The target is a ComEA family DNA-binding protein from the Pseudomonas aeruginosa group.

Target sequence: FMERIPTAEVVNINTADEATLVRGLNGVGEVKAKAIVEYRTAHGPFVSLDQLLEVKGVGPALLEKNRERIAIE

Starting nanobody, numbered sequentially along the chain: QVQLQESGGGLVQAGGSLRLSCAVSGSIFRINSMDWYRQAPGKQRELVASLNSRGRTYYADSVKGRFTITRDNAKNTVYLQMNSLKPEDTAVYYCHADVTLGTPRGPREAYWGQGTQVTVSS

Predicted complex (target, then binder):
């Protein structure tokens, strides 16, 4: 049997790999997921979700539609 | 409903200091993060500083070493201490909060204050 995947799983922005970011975040594909990982590698862990606006390709609309899907801790 | 109210803005000479306050009220279970943004005339709004529920801070490069974000959890108030102010710090400063409403399983939402003007004269 195929494992059931939780439909409301929150993605940890500081620990999730690119595949998890693509799967868990609405409107985030491979390019944006890579950009997110590159940002946190270069600048350290995100402190606020609003720092995502510093990531290339991540704008306010993308952030707001995903706010409930993302955890920092 | 949640309200954010900024205060502490004003006119100050270059090299001076100001402390901004942002009081948060409403049916809040948890403040996940508090952020300060600023917007100068003709420019895009930019993130200046953040403080999260674990006490970690973020500062934009343009303000590192000069600005300090702190909070008073008892008052649900965050502060931005701005030292060594420069004319390029002139902007409307906005408080922004990412909150969980009401209960631990309540909706997660973001709110903006109305803004407070900071003007730094040379």
């Amino acid at each position: 049997f195929m494992e059931r995947i939780p439909t409301a799983e929150v993605v940890n922005i500081n620990t999730a790999d690119e595949a998890t970011l693509v799967r868990g975040l609405n409107g985030v594909g491979e390019v944006k997921a890579k950009a997110i990982v590159e940002y946190r590698t270069a600048h350290g862990p995100f402190v606020s979700l609003d720092q995502l606006l510093e990531v290339k390709g991540v704008g306010p609309a993308l952030l707001e539609k995903n706010r409930e899907r993302i955890a920092i801790e | 409903q949640v309200q954010l109210q900024e205060s502490g803005g004003g006119l100050v000479q270059a090299g001076g200091s100001l402390r901004l306050s942002c009081a948060v009220s409403g049916s809040i279970f948890r403040i996940n993060s508090m952020d300060w943004y600023r917007q100068a005339p003709g420019k895009q709004r930019e993130l200046v500083a953040s403080l999260n529920s674990r006490g970690r801070t973020y500062y934009a490069d343009s303000v590192k070493g000069r600005f300090t974000i702190t909070r008073d959890n008892a008052k649900n108030t965050v502060y931005l201490q701005m030292n060594s102010l420069k004319p390029e710090d002139t902007a409307v400063y906005y408080c922004h909060a990412d909150v969980t409403l009401g209960t631990p399983r309540g909706p997660r939402e973001a709110y903006w204050g109305q803004g407070t003007q900071v003007t730094v004269s040379s």

All structures and binding effects here are model predictions, and experiments might show something different.

## Variant 1: positions 50, 56 and 58

In the binder's CDR2, Ser50 grazes target Val47 and Ser48, Arg56 rests on Val47, and Tyr58 lies against Val47 and Gln51. What is the call on serine 50 to threonine, arginine 56 to aspartate and tyrosine 58 to asparagine: keep, cut or indifferent?

Cut; predicted binding is far worse than for the starting design, and no reliable pose emerges. Shortening two side chains may uncover the hydrophobic Val47, though no single mutation can be blamed.

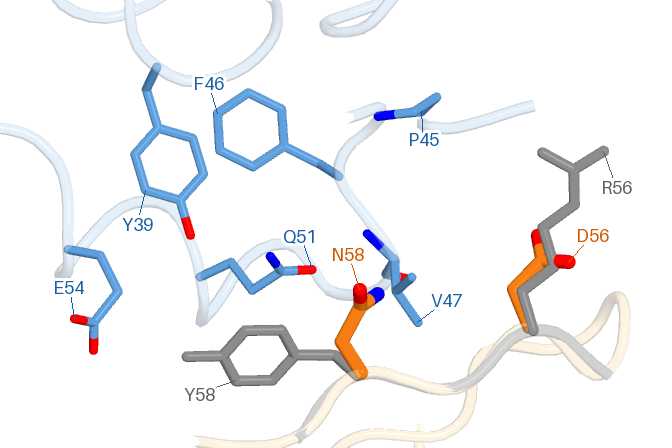
Tyrosine 58 to asparagine and arginine 56 to aspartate, overlaid on the earlier pose near target Val47 and Gln51, with old side chains gray, new ones orange and target residues blue. Dashes in these pictures mark polar contacts in a single prediction; only those that persist from model to model count as bonds in the text.

## Variant 2: position 56

Binder Arg56 leans on Val47, in a target loop. Should arginine 56 to phenylalanine be considered a gain-of-binding variant?

No, it is predicted to lose binding, and its placement is uncertain. A rigid ring may be a poor substitute for a flexible chain that can cover valine while keeping its charged tip in water.

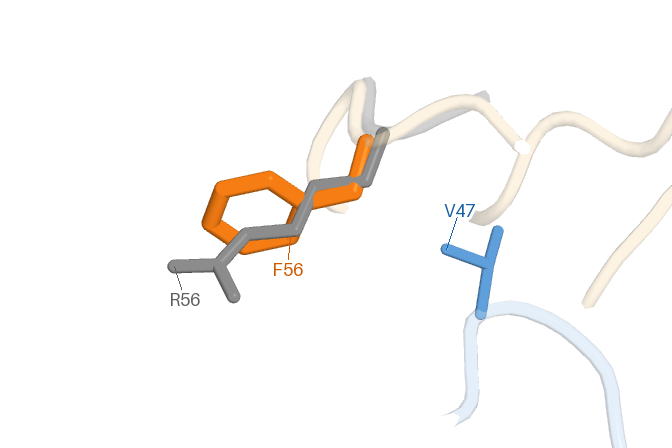
Arginine 56 to phenylalanine beside target Val47.

## Variant 3: positions 50, 52 and 110

Binder Ser50 skims target Val47 and Ser48, Asn52 touches Val47 and hydrogen-bonds to its backbone, and Ala110 in CDR3 meets target Arg67. With serine 50 to glycine, asparagine 52 to phenylalanine and alanine 110 to leucine, would the binder hold on more firmly?

No, far less firmly in the model, which finds no convincing pose. Phenylalanine cannot supply asparagine's hydrogen bond, but the other mutations may contribute too.

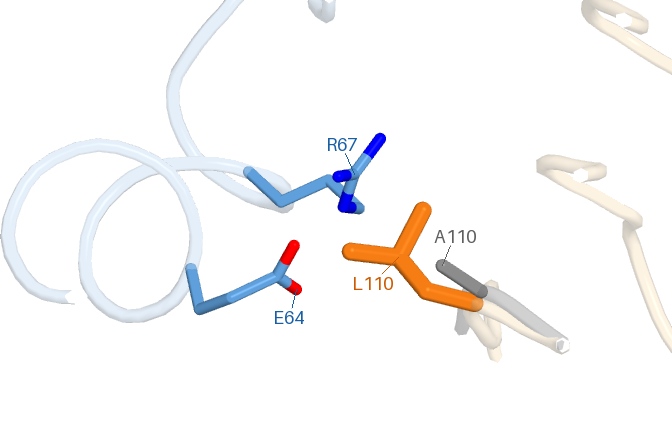
Alanine 110 to leucine, overlaid on the earlier pose near target Glu64 and Arg67.

## Variant 4: position 33

Ser33 in the binder's CDR1 sits against target Ser48. Would serine 33 to aspartate tighten or loosen the grip?

Loosen it greatly, the prediction says, leaving no dependable pose. An extra negative charge may be unwelcome where binder Asp35 already lies close to target Asp50.

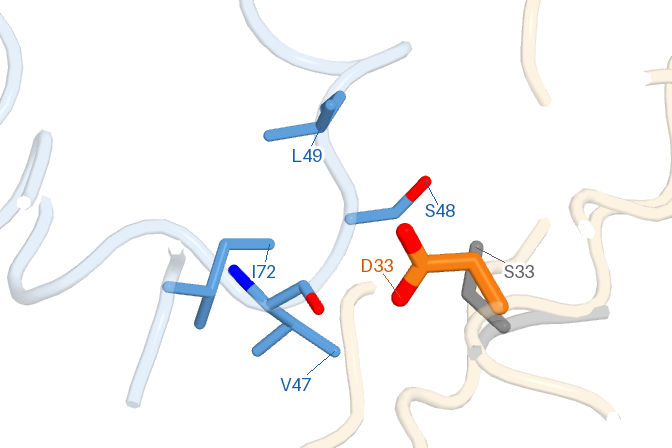
Serine 33 to aspartate, overlaid on the earlier pose near target Val47, Ser48 and Leu49.

## Variant 5: position 108

Arg108 in the binder's CDR3 hydrogen-bonds to the backbone of Ile70, in a target loop. Is there any binding penalty from arginine 108 to tyrosine?

Yes, a large predicted penalty, with no settled pose. A stiff aromatic side chain probably cannot reach that backbone the way arginine does.

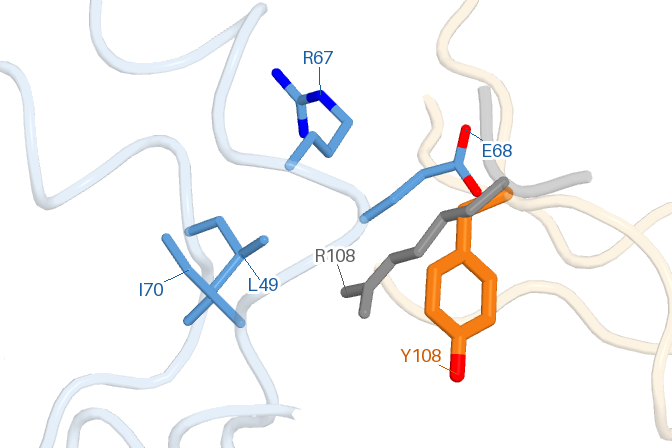
Arginine 108 to tyrosine, overlaid on the earlier pose near target Arg67, Glu68 and Ile70.

## Variant 6: position 98

Asp98 in the binder's CDR3 forms a salt bridge with Arg67, on a target helix. How would you characterise the impact of aspartate 98 to glutamate on the bound state?

The modelled bound state is destabilised, and its geometry becomes unclear. The charge is unchanged, so the extra carbon may put the carboxylate out of position.

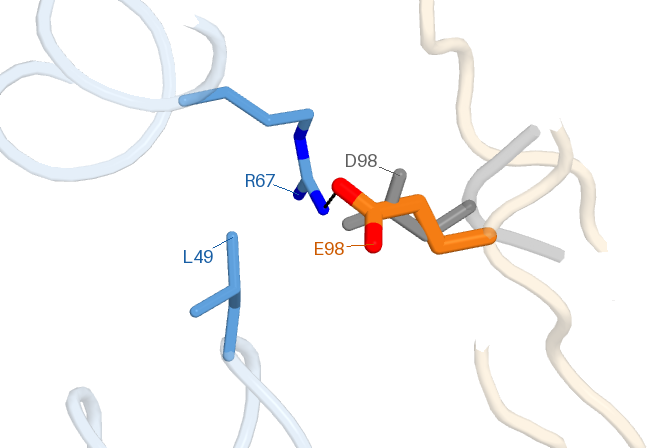
Aspartate 98 to glutamate near target Leu49 and Arg67.

## Variant 7: position 108

The best design so far, still the starting one, links its Arg108 to the target's Ile70 backbone. Is arginine 108 to glycine one to keep, cut or shrug at?

Cut; computed binding worsens sharply, and no trustworthy pose remains. Glycine has no side chain to reach the target and may also make CDR3 floppier.

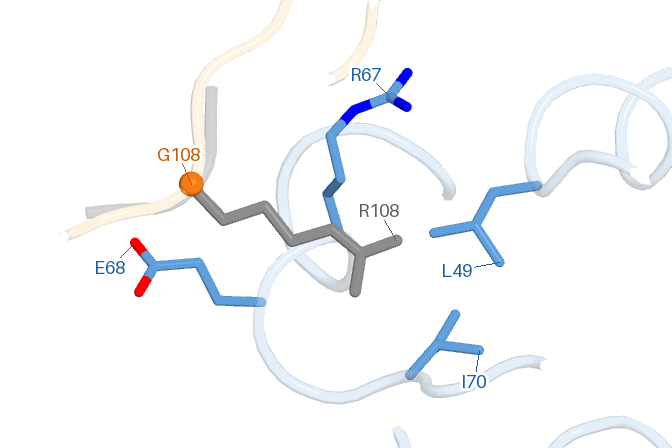
Arginine 108 to glycine, overlaid on the earlier pose near target Arg67, Glu68 and Ile70.

## Variant 8: position 108

Does arginine 108 to glutamine, at the binder's hydrogen bond to target Ile70, count as a gain-of-binding variant?

No, it loses predicted binding, though less than tyrosine or glycine. Its pose is also uncertain. A flexible hydrogen-bond donor may be a partial substitute, lacking arginine's length and charge.

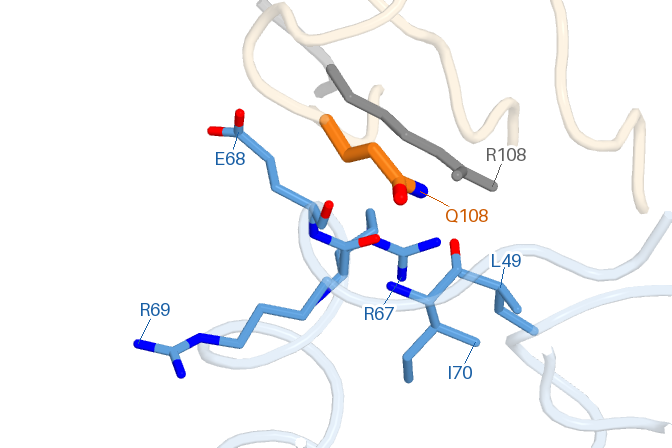
Arginine 108 to glutamine, overlaid on the earlier pose near target Arg67, Glu68 and Ile70.

## Variant 9: positions 32, 105 and 110

Binder Asn32 in CDR1 and Arg105 in CDR3 make no lasting target contact, while Ala110 rests on target Arg67. Given asparagine 32 to histidine, arginine 105 to proline and alanine 110 to serine, would the binder hold more firmly?

Yes, more firmly by prediction, and this becomes the best design so far. His32 and Pro105 make no lasting contact either, and Ser110 only brushes target Glu64 and Arg67.

Elsewhere, binder Ser50 gains a hydrogen bond to target Ser48, Asp35 settles against target Asp50, and Tyr37 reaches target Leu53, while binder Leu47 loses its contact with Asp50. The gain may come from this reseating, but no one mutation can be credited.

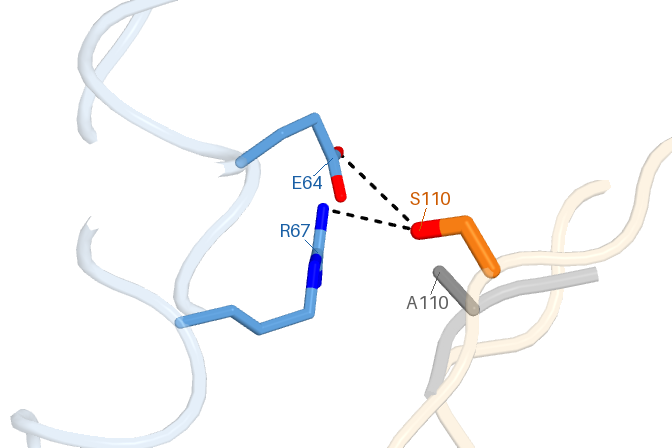
Alanine 110 to serine near target Glu64 and Arg67.

## Variant 10: positions 33, 52 and 58

Binder Ser33 touches target Ser48, Asn52 bonds to the Val47 backbone, and Tyr58 covers Val47 and Gln51. Would serine 33 to aspartate, asparagine 52 to arginine and tyrosine 58 to tryptophan tighten or loosen the grip?

Loosen it severely, according to the model, which cannot place the binder reliably. Asp33 was very damaging alone in the starting design and could account for this, so little is learned about the other two.

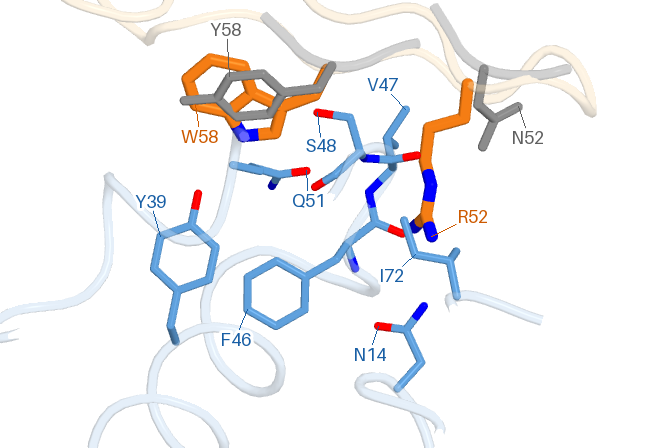
Tyrosine 58 to tryptophan and asparagine 52 to arginine, overlaid on the earlier pose near target Val47, Ser48 and Gln51.

## Variant 11: position 105

Binder Pro105 has no regular partner on the target. Is there any penalty from proline 105 to arginine, which restores the starting residue?

None; it is a predicted bonus, and the new best design so far carries Arg105 with His32 and Ser110. The arginine just grazes target Ile5, which is too little to explain the gain. The earlier improvement apparently did not need the proline.

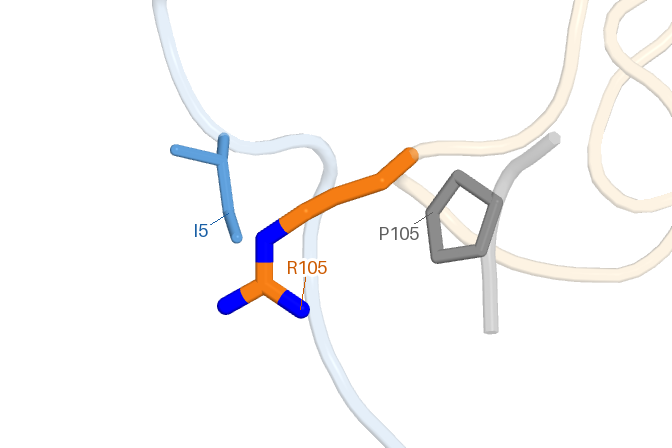
Proline 105 to arginine near target Ile5, with the old binder overlaid on the new pose.

## Variant 12: positions 32, 54 and 110

Binder His32 has no stable target contact, Arg54 in CDR2 lies against target Glu73, and Ser110 now rests on target Arg67. What do histidine 32 to tyrosine, arginine 54 to lysine and serine 110 to glutamate do to the bound state?

The computed bound state is strongly destabilised. Tyr32 finds no partner, and Lys54 still touches Glu73. Glu110 forms a salt bridge with Arg67 but also comes near target Asp50 and Glu64. Repulsion from those acids may outweigh the bridge, although the three mutations are not separated.

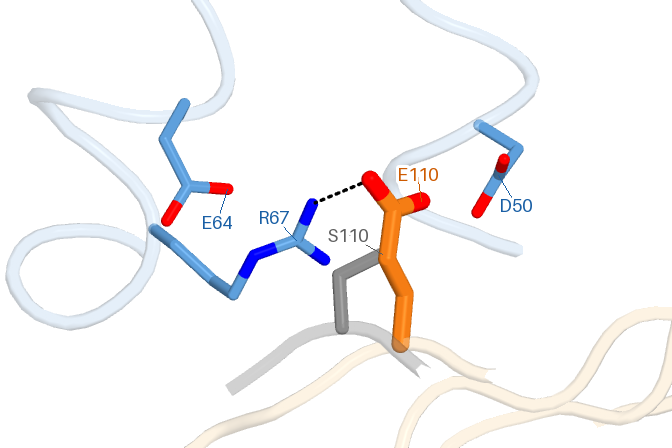
Serine 110 to glutamate among target Asp50, Glu64 and Arg67.

## Variant 13: position 52

Binder Asn52 both touches target Val47 and hydrogen-bonds to its backbone. What is the verdict on asparagine 52 to isoleucine: keep, cut or indifferent?

Cut; predicted binding falls steeply, with no credible pose. Isoleucine might seem to suit a valine, but it cannot make the hydrogen bond. Phenylalanine and arginine here also appeared only in much poorer variants, suggesting a need for a compact polar group.

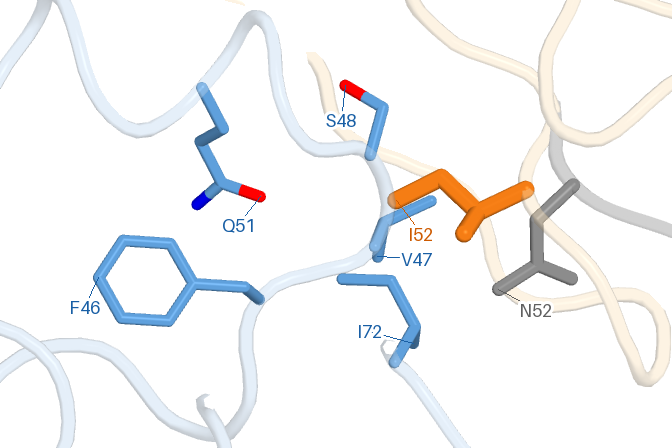
Asparagine 52 to isoleucine, overlaid on the earlier pose near target Phe46, Val47 and Ser48.

## Variant 14: position 104

Pro104 in the binder's CDR3 makes no persistent target contact. Should proline 104 to isoleucine be considered a gain-of-binding variant?

No, predicted binding is about the same, and the proline stays. Isoleucine finds no lasting partner either, so this position probably adds little to the interface.

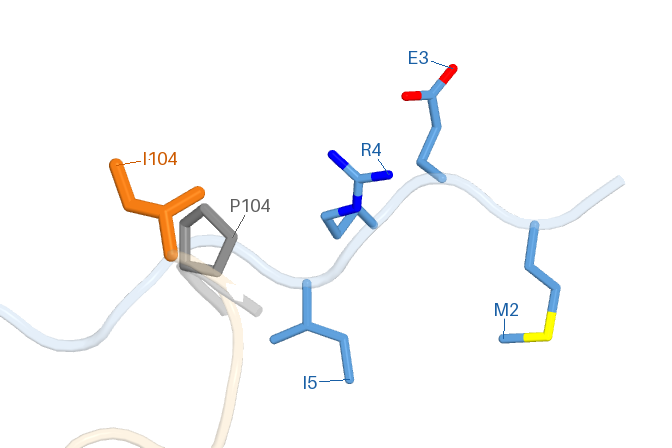
Proline 104 to isoleucine, shown with target Met2, Glu3, Arg4 and Ile5.

## Variant 15: position 58

Binder Tyr58 lies across target Val47 and Gln51. With tyrosine 58 to tryptophan alone, would the binder hold the target more firmly?

Yes, more firmly in the model, and Trp58 joins the best design so far. It keeps both contacts and extends to Glu54 on the target helix, so the broader ring probably covers more surface. The loss in variant 10 therefore likely came from the accompanying mutations.

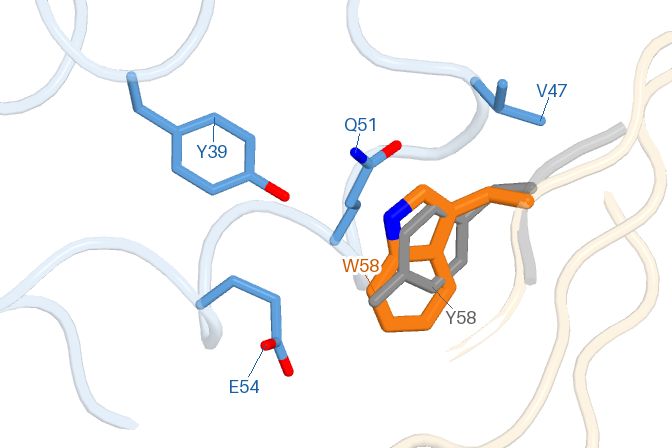
Tyrosine 58 to tryptophan beside target Val47, Gln51 and Glu54.

## Variant 16: positions 50, 96 and 110

Binder Ser50 hydrogen-bonds to target Ser48, His96 in CDR3 skims target Asp50 and Arg67, and Ser110 touches Arg67. Would serine 50 to asparagine, histidine 96 to phenylalanine and serine 110 to arginine tighten or loosen the grip?

The model expects it to loosen greatly and offers no firm pose. Asn50 could disturb the hydrogen bond, and Arg110 could repel Arg67, but this variant cannot tell the causes apart.

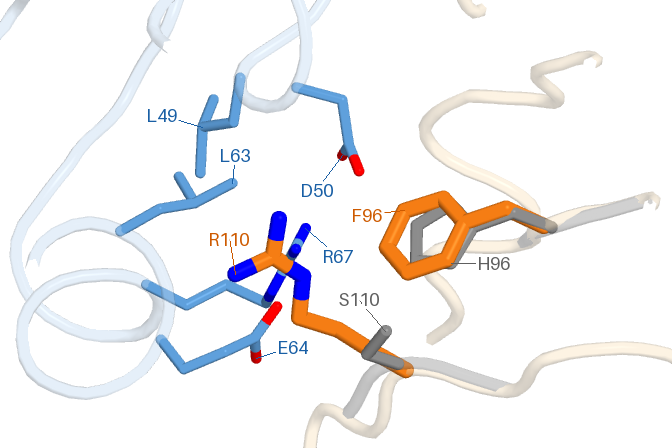
Serine 110 to arginine and histidine 96 to phenylalanine, overlaid on the earlier pose near target Asp50, Glu64 and Arg67.

## Variant 17: position 50

Binder Ser50 has its hydrogen bond to target Ser48. Is there any penalty from serine 50 to asparagine by itself?

Yes, a heavy predicted penalty, with the pose unresolved. This mutation could alone account for the previous result. Threonine and glycine here also belonged to much poorer variants, though never singly, so the site may need both serine's hydroxyl and its small size.

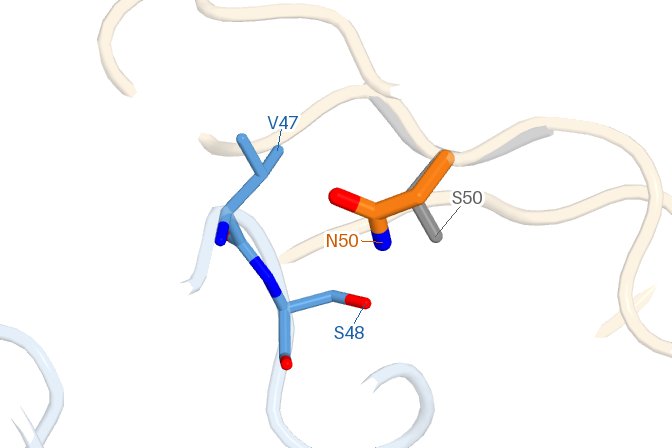
Serine 50 to asparagine, overlaid on the earlier pose near target Val47 and Ser48.

## What does this target want from a binder?

The best design overall is variant 15, which carries asparagine 32 to histidine, tyrosine 58 to tryptophan and alanine 110 to serine. Its predicted binding is far better than the starting design's, and its interface is modelled with confidence.

Final sequence: QVQLQESGGGLVQAGGSLRLSCAVSGSIFRIHSMDWYRQAPGKQRELVASLNSRGRTWYADSVKGRFTITRDNAKNTVYLQMNSLKPEDTAVYYCHADVTLGTPRGPRESYWGQGTQVTVSS

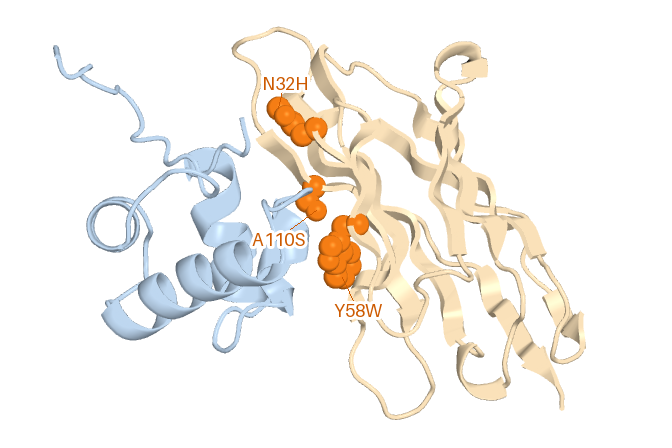
The final complex, with the target pale blue, the binder pale orange and side chains that differ from the start as orange spheres.

Around the target's Val47 and Ser48 loop, the predictions favor small polar residues for hydrogen bonding and larger ones for cover. Binder Ser50 bonds to Ser48 and Asn52 to the Val47 backbone, while Arg56 rests on Val47 and Trp58 spans Val47, Gln51 and Glu54.

Around target Arg67, they favor the short acid Asp98 for the salt bridge and a small neutral residue at binder position 110. The long, positive Arg108 lies along Arg67 and Glu68 and bonds to the Ile70 backbone.

Binder Arg54 adds a salt bridge to target Glu73, and framework residues Tyr37 and Leu47 meet the helix around target Asp50, with Tyr37 hydrogen-bonding to it. None of these was mutated alone, so their importance is inferred from contacts.

The predictions disfavor aspartate at binder position 33, asparagine at 50, isoleucine at 52, phenylalanine at 56, glutamate at 98, proline at 105 and every replacement tried at 108. They also suggest caution with added negative charge near target Asp50, which already has binder Asp35 and Asp98 close by.